# A nanobody against an Omnitrophica response regulatory domain

The starting design was a 118-residue nanobody that sat against a response regulatory domain-containing protein from an Omnitrophica bacterium, touching it with all three CDR loops and part of its framework. Every structure and binding effect described here was predicted by computation, and none is an experimental result.

Target sequence: MAIQYPKKILIVDDEEDVLIPLGNILRRANYIVSTTTSGEEAIKLAKANHPDLVILDIVLPGLDGGSVADMLSNDPATAHTPILFLTGILSKEEELQSKKEGGKKSGKHFMMAKPVSAEDLQEMLRKIIP

Starting nanobody: QVQLVESGGGLVQPGGSLRLSCVASGFIPNVLSANWFRQAPGKEREFVAGVKVREDTTYYADSVKGRFTVSRDDAKNTVYLQMNSLKPEDTGVYYCKRLLLEGVRQLWGQGTQVTVSS

Predicted structure:
């Protein structure tokens, strides 16, 4: 049996009410979870801790999710880290379109609409980081 | 394509007020947020204030909280920044930004100069 270490997830959202339940879902699924409310801190954490995935709210105060994603993608230290956008502003149709489109760039740009079920989130993560 | 144009900057004395406007030249679908940034000479561009469009929630940098107010007039495709109790450290070029759902794109204006000096 091959040894497999738990995958590391960084969750970035300015609302603790989103971070806490998402973190609990993923920890119950045996992920190692770090959280932050700041886009600036998210970049520092991604460079320092090398997460296997960044779950990123698109709309953050200050350095927004679009800027964070661009900076991570353009820095060789983090360019290979996949990004899952998680937002309360997508319809289900927009979410389906983003799965077809965003996952093409080395699996970095996937999107899901909030609120997410634990089942849907875990299914998406299995696709992004098997 | 669509351009953002800031206006309303100028020279003002400490304690004064200015109202900045950011007008979009056409319709922009699915704007997620509208933000104001500023840049003083020799410094990095910094966040000032913004609004999450669908939630209609405003947020501010600590340095301007209580003095600046973001508002919108969607019929005019305009976002405003009301700046009260201005201080010399508020001096800089003010930029507006729209974050778009499509491609998670950022649309920036050209900037307007605000100078707070006695």
């Amino acid at each position: 049996m091959a040894i497999q270490y738990p995958k590391k997830i960084l969750i970035v959202d300015d609302e603790e009410d989103v971070l806490i339940p998402l973190g609990n879902i993923l920890r119950r699924a045996n992920y190692i979870v770090s959280t932050t409310t700041s886009g600036e801190e998210a970049i520092k954490l991604a460079k320092a801790n090398h997460p296997d995935l960044v779950i990123l709210d698109i709309v953050l105060p200050g350095l927004d999710g679009g800027s964070v994603a661009d900076m991570l993608s353009n820095d060789p230290a983090t360019a290979h880290t996949p990004i899952l956008f998680l937002t309360g502003i997508l319809s289900k149709e927009e979410e389906l379109q983003s799965k077809k489109e965003g996952g093409k760039k080395s699996g970095k740009h996937f999107m899901m609409a909030k609120p997410v079920s634990a089942e849907d989130l875990q299914e998406m993560l299995r696709k992004i980081i098997p | 394509q669509v351009q953002l144009v800031e206006s309303g900057g100028g020279l003002v004395q400490p304690g004064g007020s200015l109202r900045l406007s950011c007008v979009a030249s056409g319709f922009i679908p699915n704007v997620l947020s509208a933000n104001w940034f500023r840049q003083a000479p020799g410094k990095e561009r910094e966040f000032v204030a913004g609004v999450k469009v669908r939630e209609d929630t405003t947020y501010y940098a600590d340095s301007v909280k209580g003095r600046f107010t973001v508002s919108r007039d969607d019929a005019k495709n305009t976002v405003y920044l009301q700046m009260n109790s201005l201080k010399p450290e508020d001096t800089g070029v003010y930029y507006c930004k729209r974050l778009l759902l499509e491609g998670v794109r950022q649309l920036w204006g050209q900037g307007t100069q605000v100078t707070v000096s006695s």

Residues are numbered sequentially along each chain, without an antibody numbering scheme. The binder's Leu32, Leu99, Leu101 and Val104 covered a hydrophobic patch formed by the target's Ile58, Val59, Phe85, Ile89 and Leu90, while framework Phe47 and CDR2 Tyr59 rested on the target's Gly62 and Pro61, respectively. The binder's Lys52 and Lys97 formed salt bridges with the target's Asp14 and Asp64. Its Arg54 hydrogen-bonded to the backbone of target Ile89, and its Gln106 to target Ser67 and Asp70.

Each variant was compared with the reference, the best design up to that point. All substitutions were in the binder.

## CDR3 and the region around target Asp64

The first variant combined Tyr59Phe in CDR2 with Val104Tyr and Gln106Leu in CDR3, and was a poorer predicted binder. It removed a hydroxyl beside target Pro61, put a large ring where valine had met target Ile58 and Phe85, and gave up glutamine's hydrogen bonds. The model could not place the variant reliably, and no single substitution could be blamed.

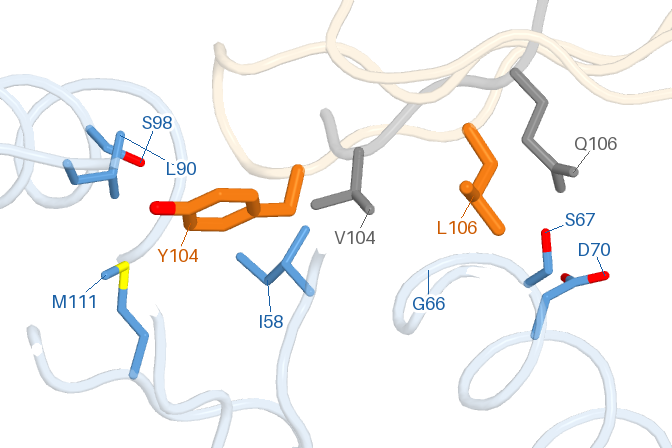
Val104Tyr and Gln106Leu near target Ile58, Ser67 and Asp70, with old side chains in gray, new ones in orange and target residues in blue. These views use one predicted model apiece and draw its polar contacts as dashes; the text counts only contacts that most of the models share.

Lys97Arg, in CDR3, was predicted to destabilize the complex. The lysine had paired with target Asp64. Arginine keeps the positive charge, so its longer, broader end may have fitted less well, though the binding position was too uncertain to show this.

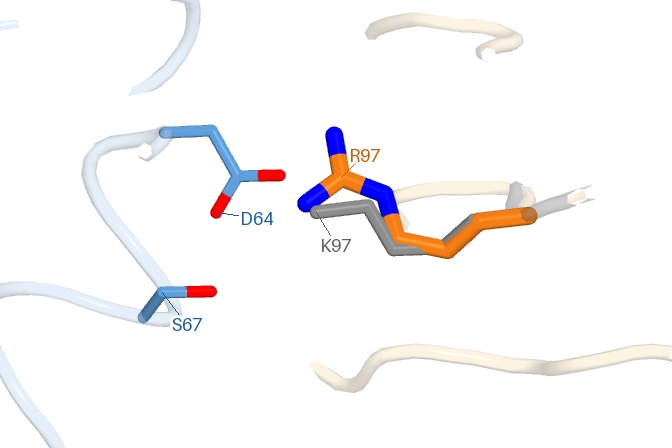
Lys97Arg beside target Asp64 and Ser67, with the variant laid onto the earlier design's pose.

With Gln106Leu alone, predicted affinity increased, and this variant became the reference. Leucine traded the hydrogen bonds to target Ser67 and Asp70 for close contact with Gly66 and Asp70 on the same helix. Elsewhere, the binder's Ser33 and Asn35 gained hydrogen bonds to target Asp64 and its Phe37 reached target Leu63, while its Leu101 left target Leu90. Glycine leaves a helix surface exposed, which may suit a nonpolar partner. Exposed hydrogen bonds, which compete with water, can be worth less than they appear.

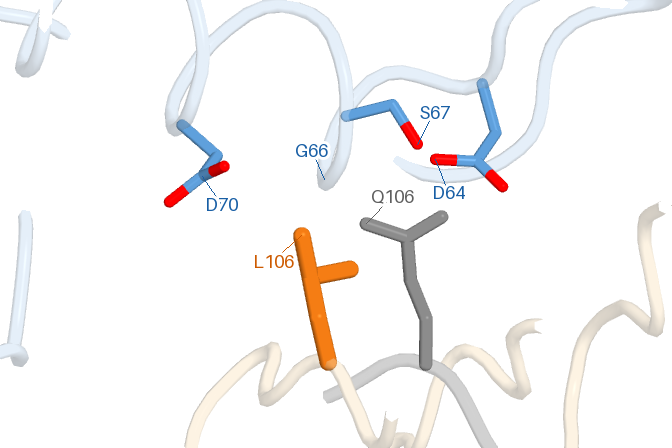
Gln106Leu with target Asp64, Gly66, Ser67 and Asp70.

## CDR1 and the target's loops

Asn35Val, in CDR1, lowered predicted affinity. Valine cannot make the hydrogen bond that asparagine had offered to target Asp64, and a nonpolar group is a poor neighbor for a carboxylate. That explanation remained tentative because no dependable pose emerged.

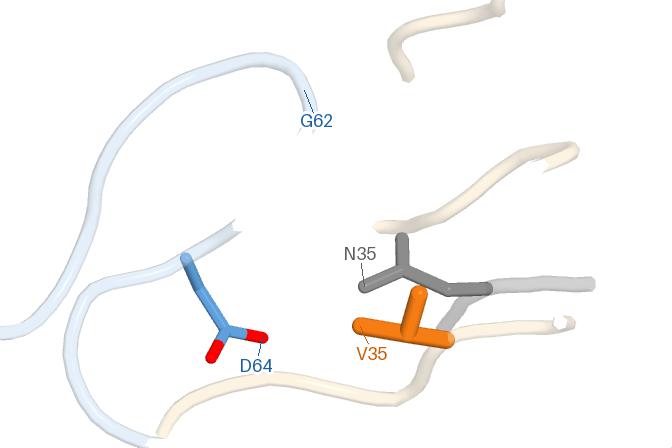
Asn35Val near target Gly62 and Asp64.

Leu32Phe, also in CDR1, gave a much poorer predicted binder. Leucine had lain against target Val59 and Ile89. Phenylalanine is also hydrophobic, but its larger, flat ring may not have suited the space. Its contacts could not be assigned with confidence.

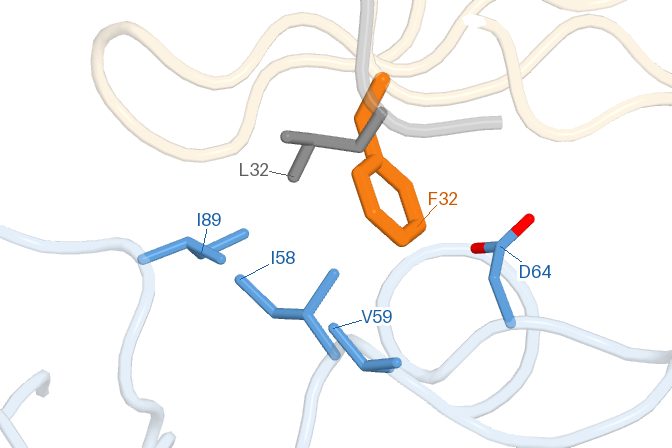
Leu32Phe among target Ile58, Val59, Asp64 and Ile89.

## CDR2 and the hydrophobic patch

Lys52Trp in CDR2, together with Gly103Asp and Arg105Lys in CDR3, was predicted to stabilize the complex, and all three were carried forward. The binder's Lys52 had bridged to target Asp14 and touched Val59 and Leu60. Tryptophan gave up the bridge and spread over target Ile58, Val59 and Asp64. Binder position 103 went from grazing target Gly107 to grazing nearby residues of the same stretch, and position 105 made no lasting contact before or after.

The binder's Arg54 and Leu101 also reached target Glu94, the arginine through a salt bridge, while its Ser33 and Asn35 lost their bonds to target Asp64 and its Leu32 left target Val59. Covering hydrophobic surface with the indole ring was a plausible source of the gain, but the three substitutions were not separated.

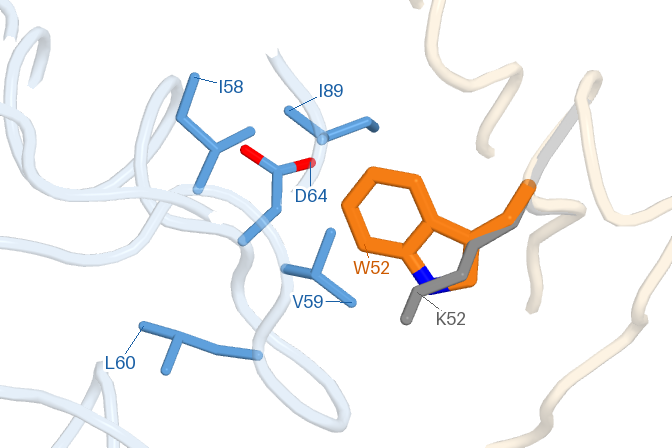
Lys52Trp against target Ile58, Val59, Leu60 and Asp64, with the old binder laid onto the new pose.

On this reference, Leu32Phe sharply decreased predicted affinity. The ring touched target Ile58 and Ile89, just as leucine had, so the contacts did not explain the loss. A mismatch of shape was one possibility.

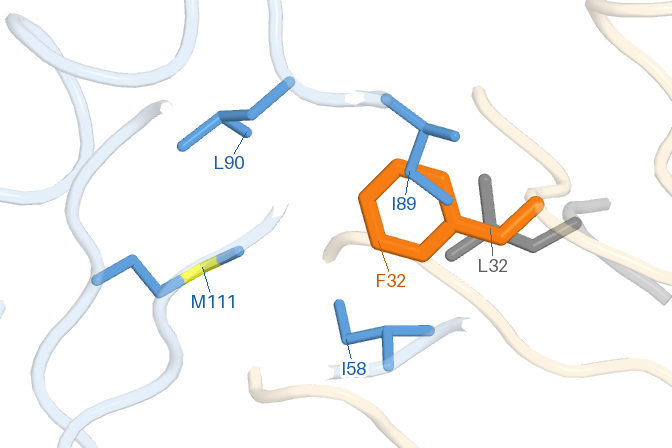
Leu32Phe with target Ile58, Ile89, Leu90 and Met111.

Arg54Leu, in CDR2, made a poorer predicted binder. Arginine had reached both the backbone of target Ile89 and the carboxylate of target Glu94. Leucine, shorter and uncharged, held no stable contact, and the binder's Leu101 lost Glu94 too. This edge of the patch appeared to favor a long, positive hydrogen-bond donor.

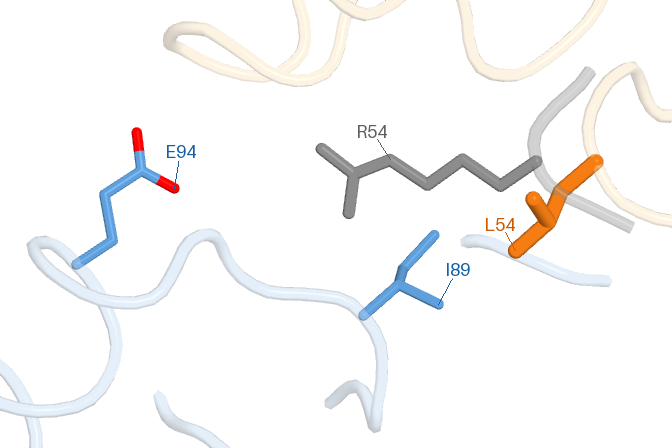
Arg54Leu beside target Ile89 and Glu94.

## The patch and the neighboring helix

Leu32Tyr in CDR1, with Glu102Trp and Leu106Asp in CDR3, was predicted to destabilize the complex severely. The binder's Glu102 had made no regular contact, but its Leu32 had touched target Ile58 and Ile89, and its Leu106 target Gly66 and Asp70. Another ring at 32, or a negative charge facing Asp70, could have been costly. With no trustworthy pose, neither idea could be checked.

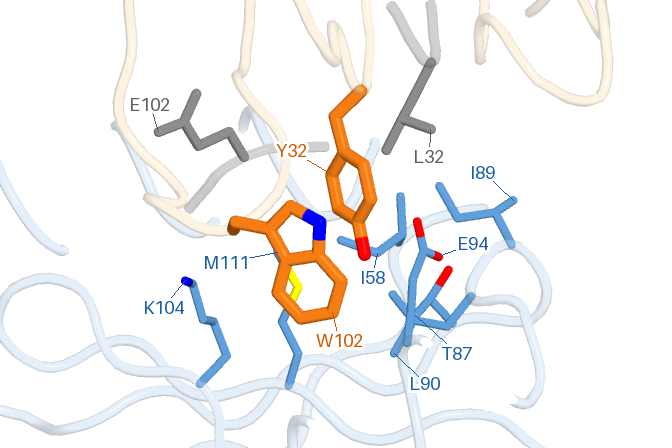
Leu32Tyr and Glu102Trp near target Ile58, Ile89, Glu94 and Met111.

Predicted affinity also fell steeply with Leu32Asp, Val104Phe and Leu106His. These put a charge where leucine had met target Ile58 and Ile89, a ring where valine had met target Ile58 and Phe85, and a polar ring by target Gly66. Burying a carboxylate against hydrophobic side chains is generally expensive, but the placement was unreliable and the cause unresolved.

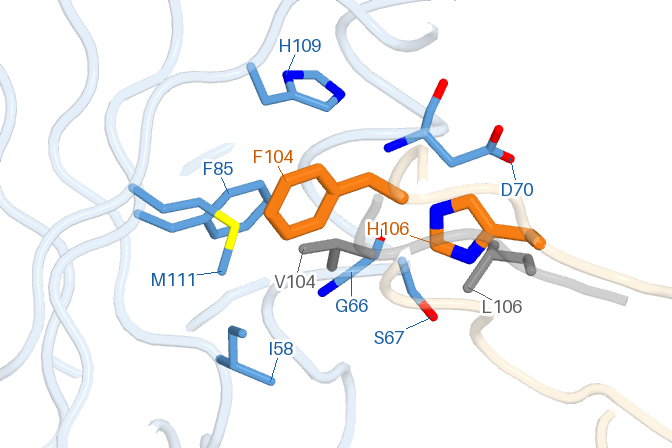
Val104Phe and Leu106His near target Ile58, Gly66, Asp70 and Phe85, with the variant laid onto the earlier design's pose.

Trp52Lys, Arg54Leu and Leu106Gln together produced a far poorer predicted binder. The pose shifted, and the two restored starting residues recovered their polar partners: lysine bridged to target Asp14, and glutamine bonded to target Ser67 and Asp70, as well as the Gly66 backbone. Binder Leu54 touched target Ile89 without arginine's polar interactions, and binder Phe37 lost target Leu63. The recovered bonds evidently did not offset the combined losses.

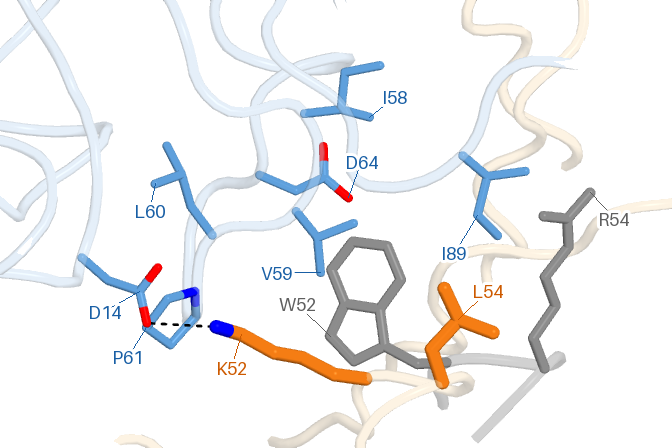
Trp52Lys and Arg54Leu with target Asp14, Ile58, Val59 and Ile89.

## The rim at target Gly62

Tyr59Phe alone left predicted affinity essentially unchanged and was not kept. The CDR2 tyrosine had rested on target Gly62, which phenylalanine only brushed. Farther away, the binder's Leu101 met target Met111 and its Asp103 formed a backbone hydrogen bond with target Ser106. The tyrosine hydroxyl seemed to contribute little.

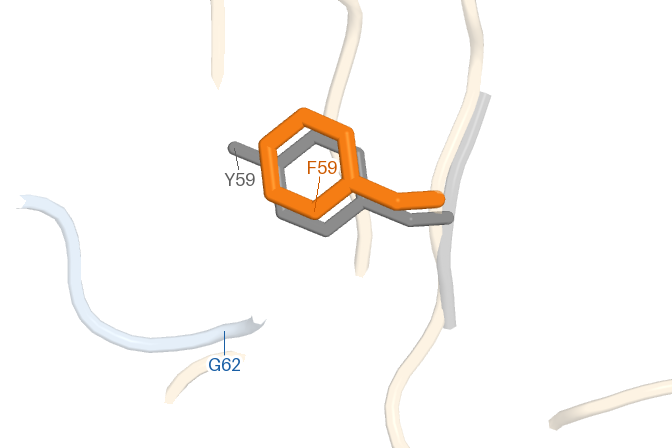
Tyr59Phe beside target Gly62.

Tyr59Ser was a better predicted binder and became the reference. Serine also only brushed target Gly62, but the binder's Asn35 regained its hydrogen bond to target Asp64, while its Leu101 lost target Glu94. Serine's own contact did not account for the gain. Removing a bulky ring from the rim may have let the neighboring residues settle.

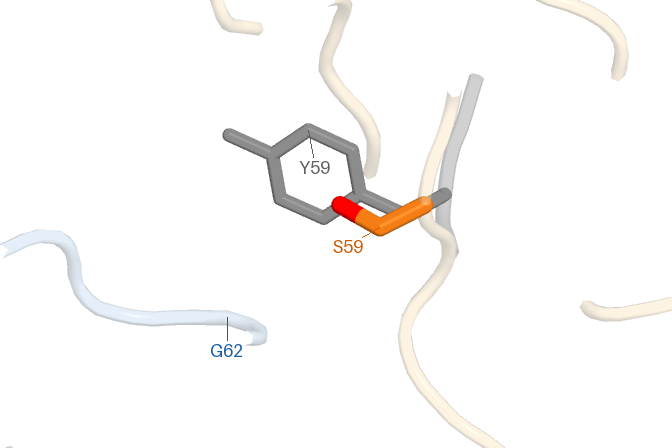
Tyr59Ser beside target Gly62.

## Around target Ile89 and Met111

Leu32Phe, made on the serine-containing reference, was predicted to destabilize the complex strongly. The ring kept leucine's partners, target Ile58 and Ile89. The binder's Leu101 and Val104 gained contact with target Glu94 and Met111, respectively, but its Asn35 lost target Asp64 and its Asp103 lost a hold on target Gly107 that included a hydrogen bond. The extra bulk may have disturbed the fit elsewhere.

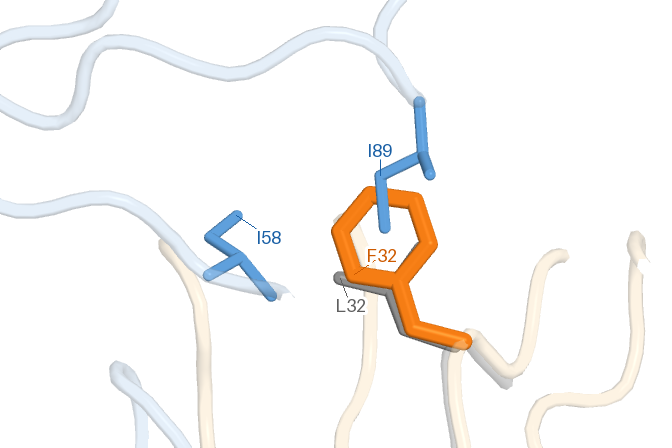
Leu32Phe against target Ile58 and Ile89.

Leu101Ile, in CDR3, caused a large decrease in predicted affinity. Leucine had lain against target Met111, whereas isoleucine turned to target Ile89, Leu90 and Ser91. The binder also lost the contacts of Leu32 with target Ile58, Trp52 with target Ile89 and Asn35 with target Asp64. The two isomers differ in where they branch, and branching next to the backbone may have rearranged the loop at its neighbors' expense.

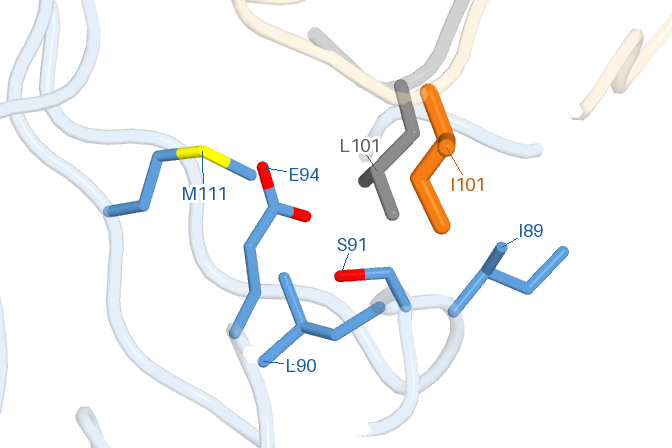
Leu101Ile among target Ile89, Leu90, Ser91 and Met111.

The combination of Leu32Phe, Asp103Tyr and Leu106Asn was a much poorer predicted binder. Phenylalanine still touched target Ile58 and Ile89. Tyrosine leaned on target Lys108 in place of aspartate's bond to the Gly107 backbone, and asparagine exchanged leucine's contact with the helix for a hydrogen bond to the backbone of target Gly66. Since Leu32Phe had been so costly alone, the other two could not be judged.

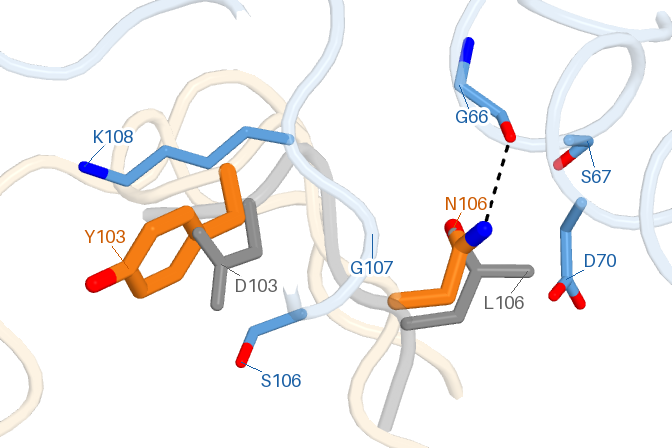
Asp103Tyr and Leu106Asn near target Gly66, Asp70, Gly107 and Lys108.

With Leu32Phe, Arg54Leu and Lys97Arg, predicted affinity decreased greatly. Phenylalanine extended its reach to target Leu90 and Met111, and Leu54 replaced arginine's polar bonds with nonpolar contact at target Ile89 and Leu90. Binder Arg97 kept lysine's bonds to target Asp64 and Ser67, but the binder's Asn35 lost target Asp64 and its Phe47 lost target Gly62. Each substitution had been unfavorable alone, and the wider hydrophobic contact did not rescue them.

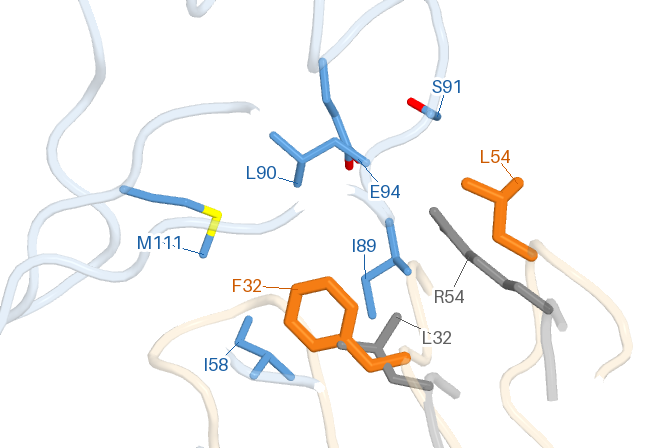
Leu32Phe and Arg54Leu with target Ile58, Ile89, Leu90, Glu94 and Met111.

## The complete interface

The best design overall was the Tyr59Ser variant, which also carried Lys52Trp, Gly103Asp, Arg105Lys and Gln106Leu. It was a far better predicted binder than the starting nanobody, with moderate confidence in its modelled interface.

Final nanobody: QVQLVESGGGLVQPGGSLRLSCVASGFIPNVLSANWFRQAPGKEREFVAGVWVREDTTSYADSVKGRFTVSRDDAKNTVYLQMNSLKPEDTGVYYCKRLLLEDVKLLWGQGTQVTVSS

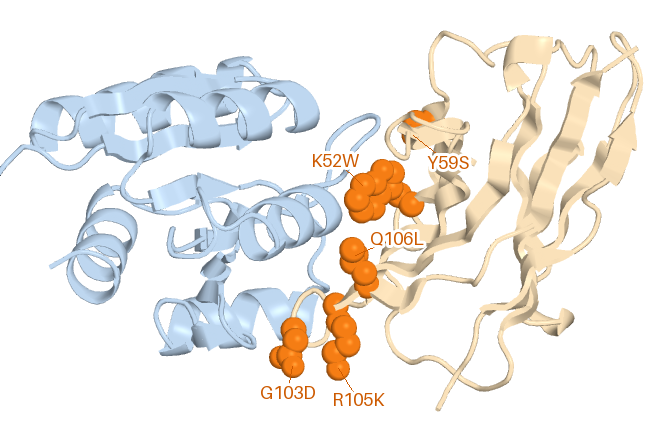
The whole final complex, with the target in pale blue, the binder in pale orange and the side chains that differ from the start as orange spheres.

The predictions favored closely fitted nonpolar cover for the target's Ile58, Val59, Phe85, Ile89 and Met111. In the binder, that meant leucine at 32 and 101, alongside valine at 104 and tryptophan at 52, although those last two positions were only changed in combinations. Leucine at binder position 106 was preferred to glutamine against the target helix at Gly66 and Asp70, and serine to an aromatic ring at binder position 59.

Around that core, the predictions favored specific polar partners: binder Lys97 and Asn35 for target Asp64, and binder Arg54 for target Glu94 and the Ile89 backbone. Binder Asp103 bonded to target Gly107, but its own contribution was never isolated. The changes to avoid were phenylalanine at binder position 32 and isoleucine at 101 above all, followed by nonpolar replacements at 35 or 54 and arginine at 97.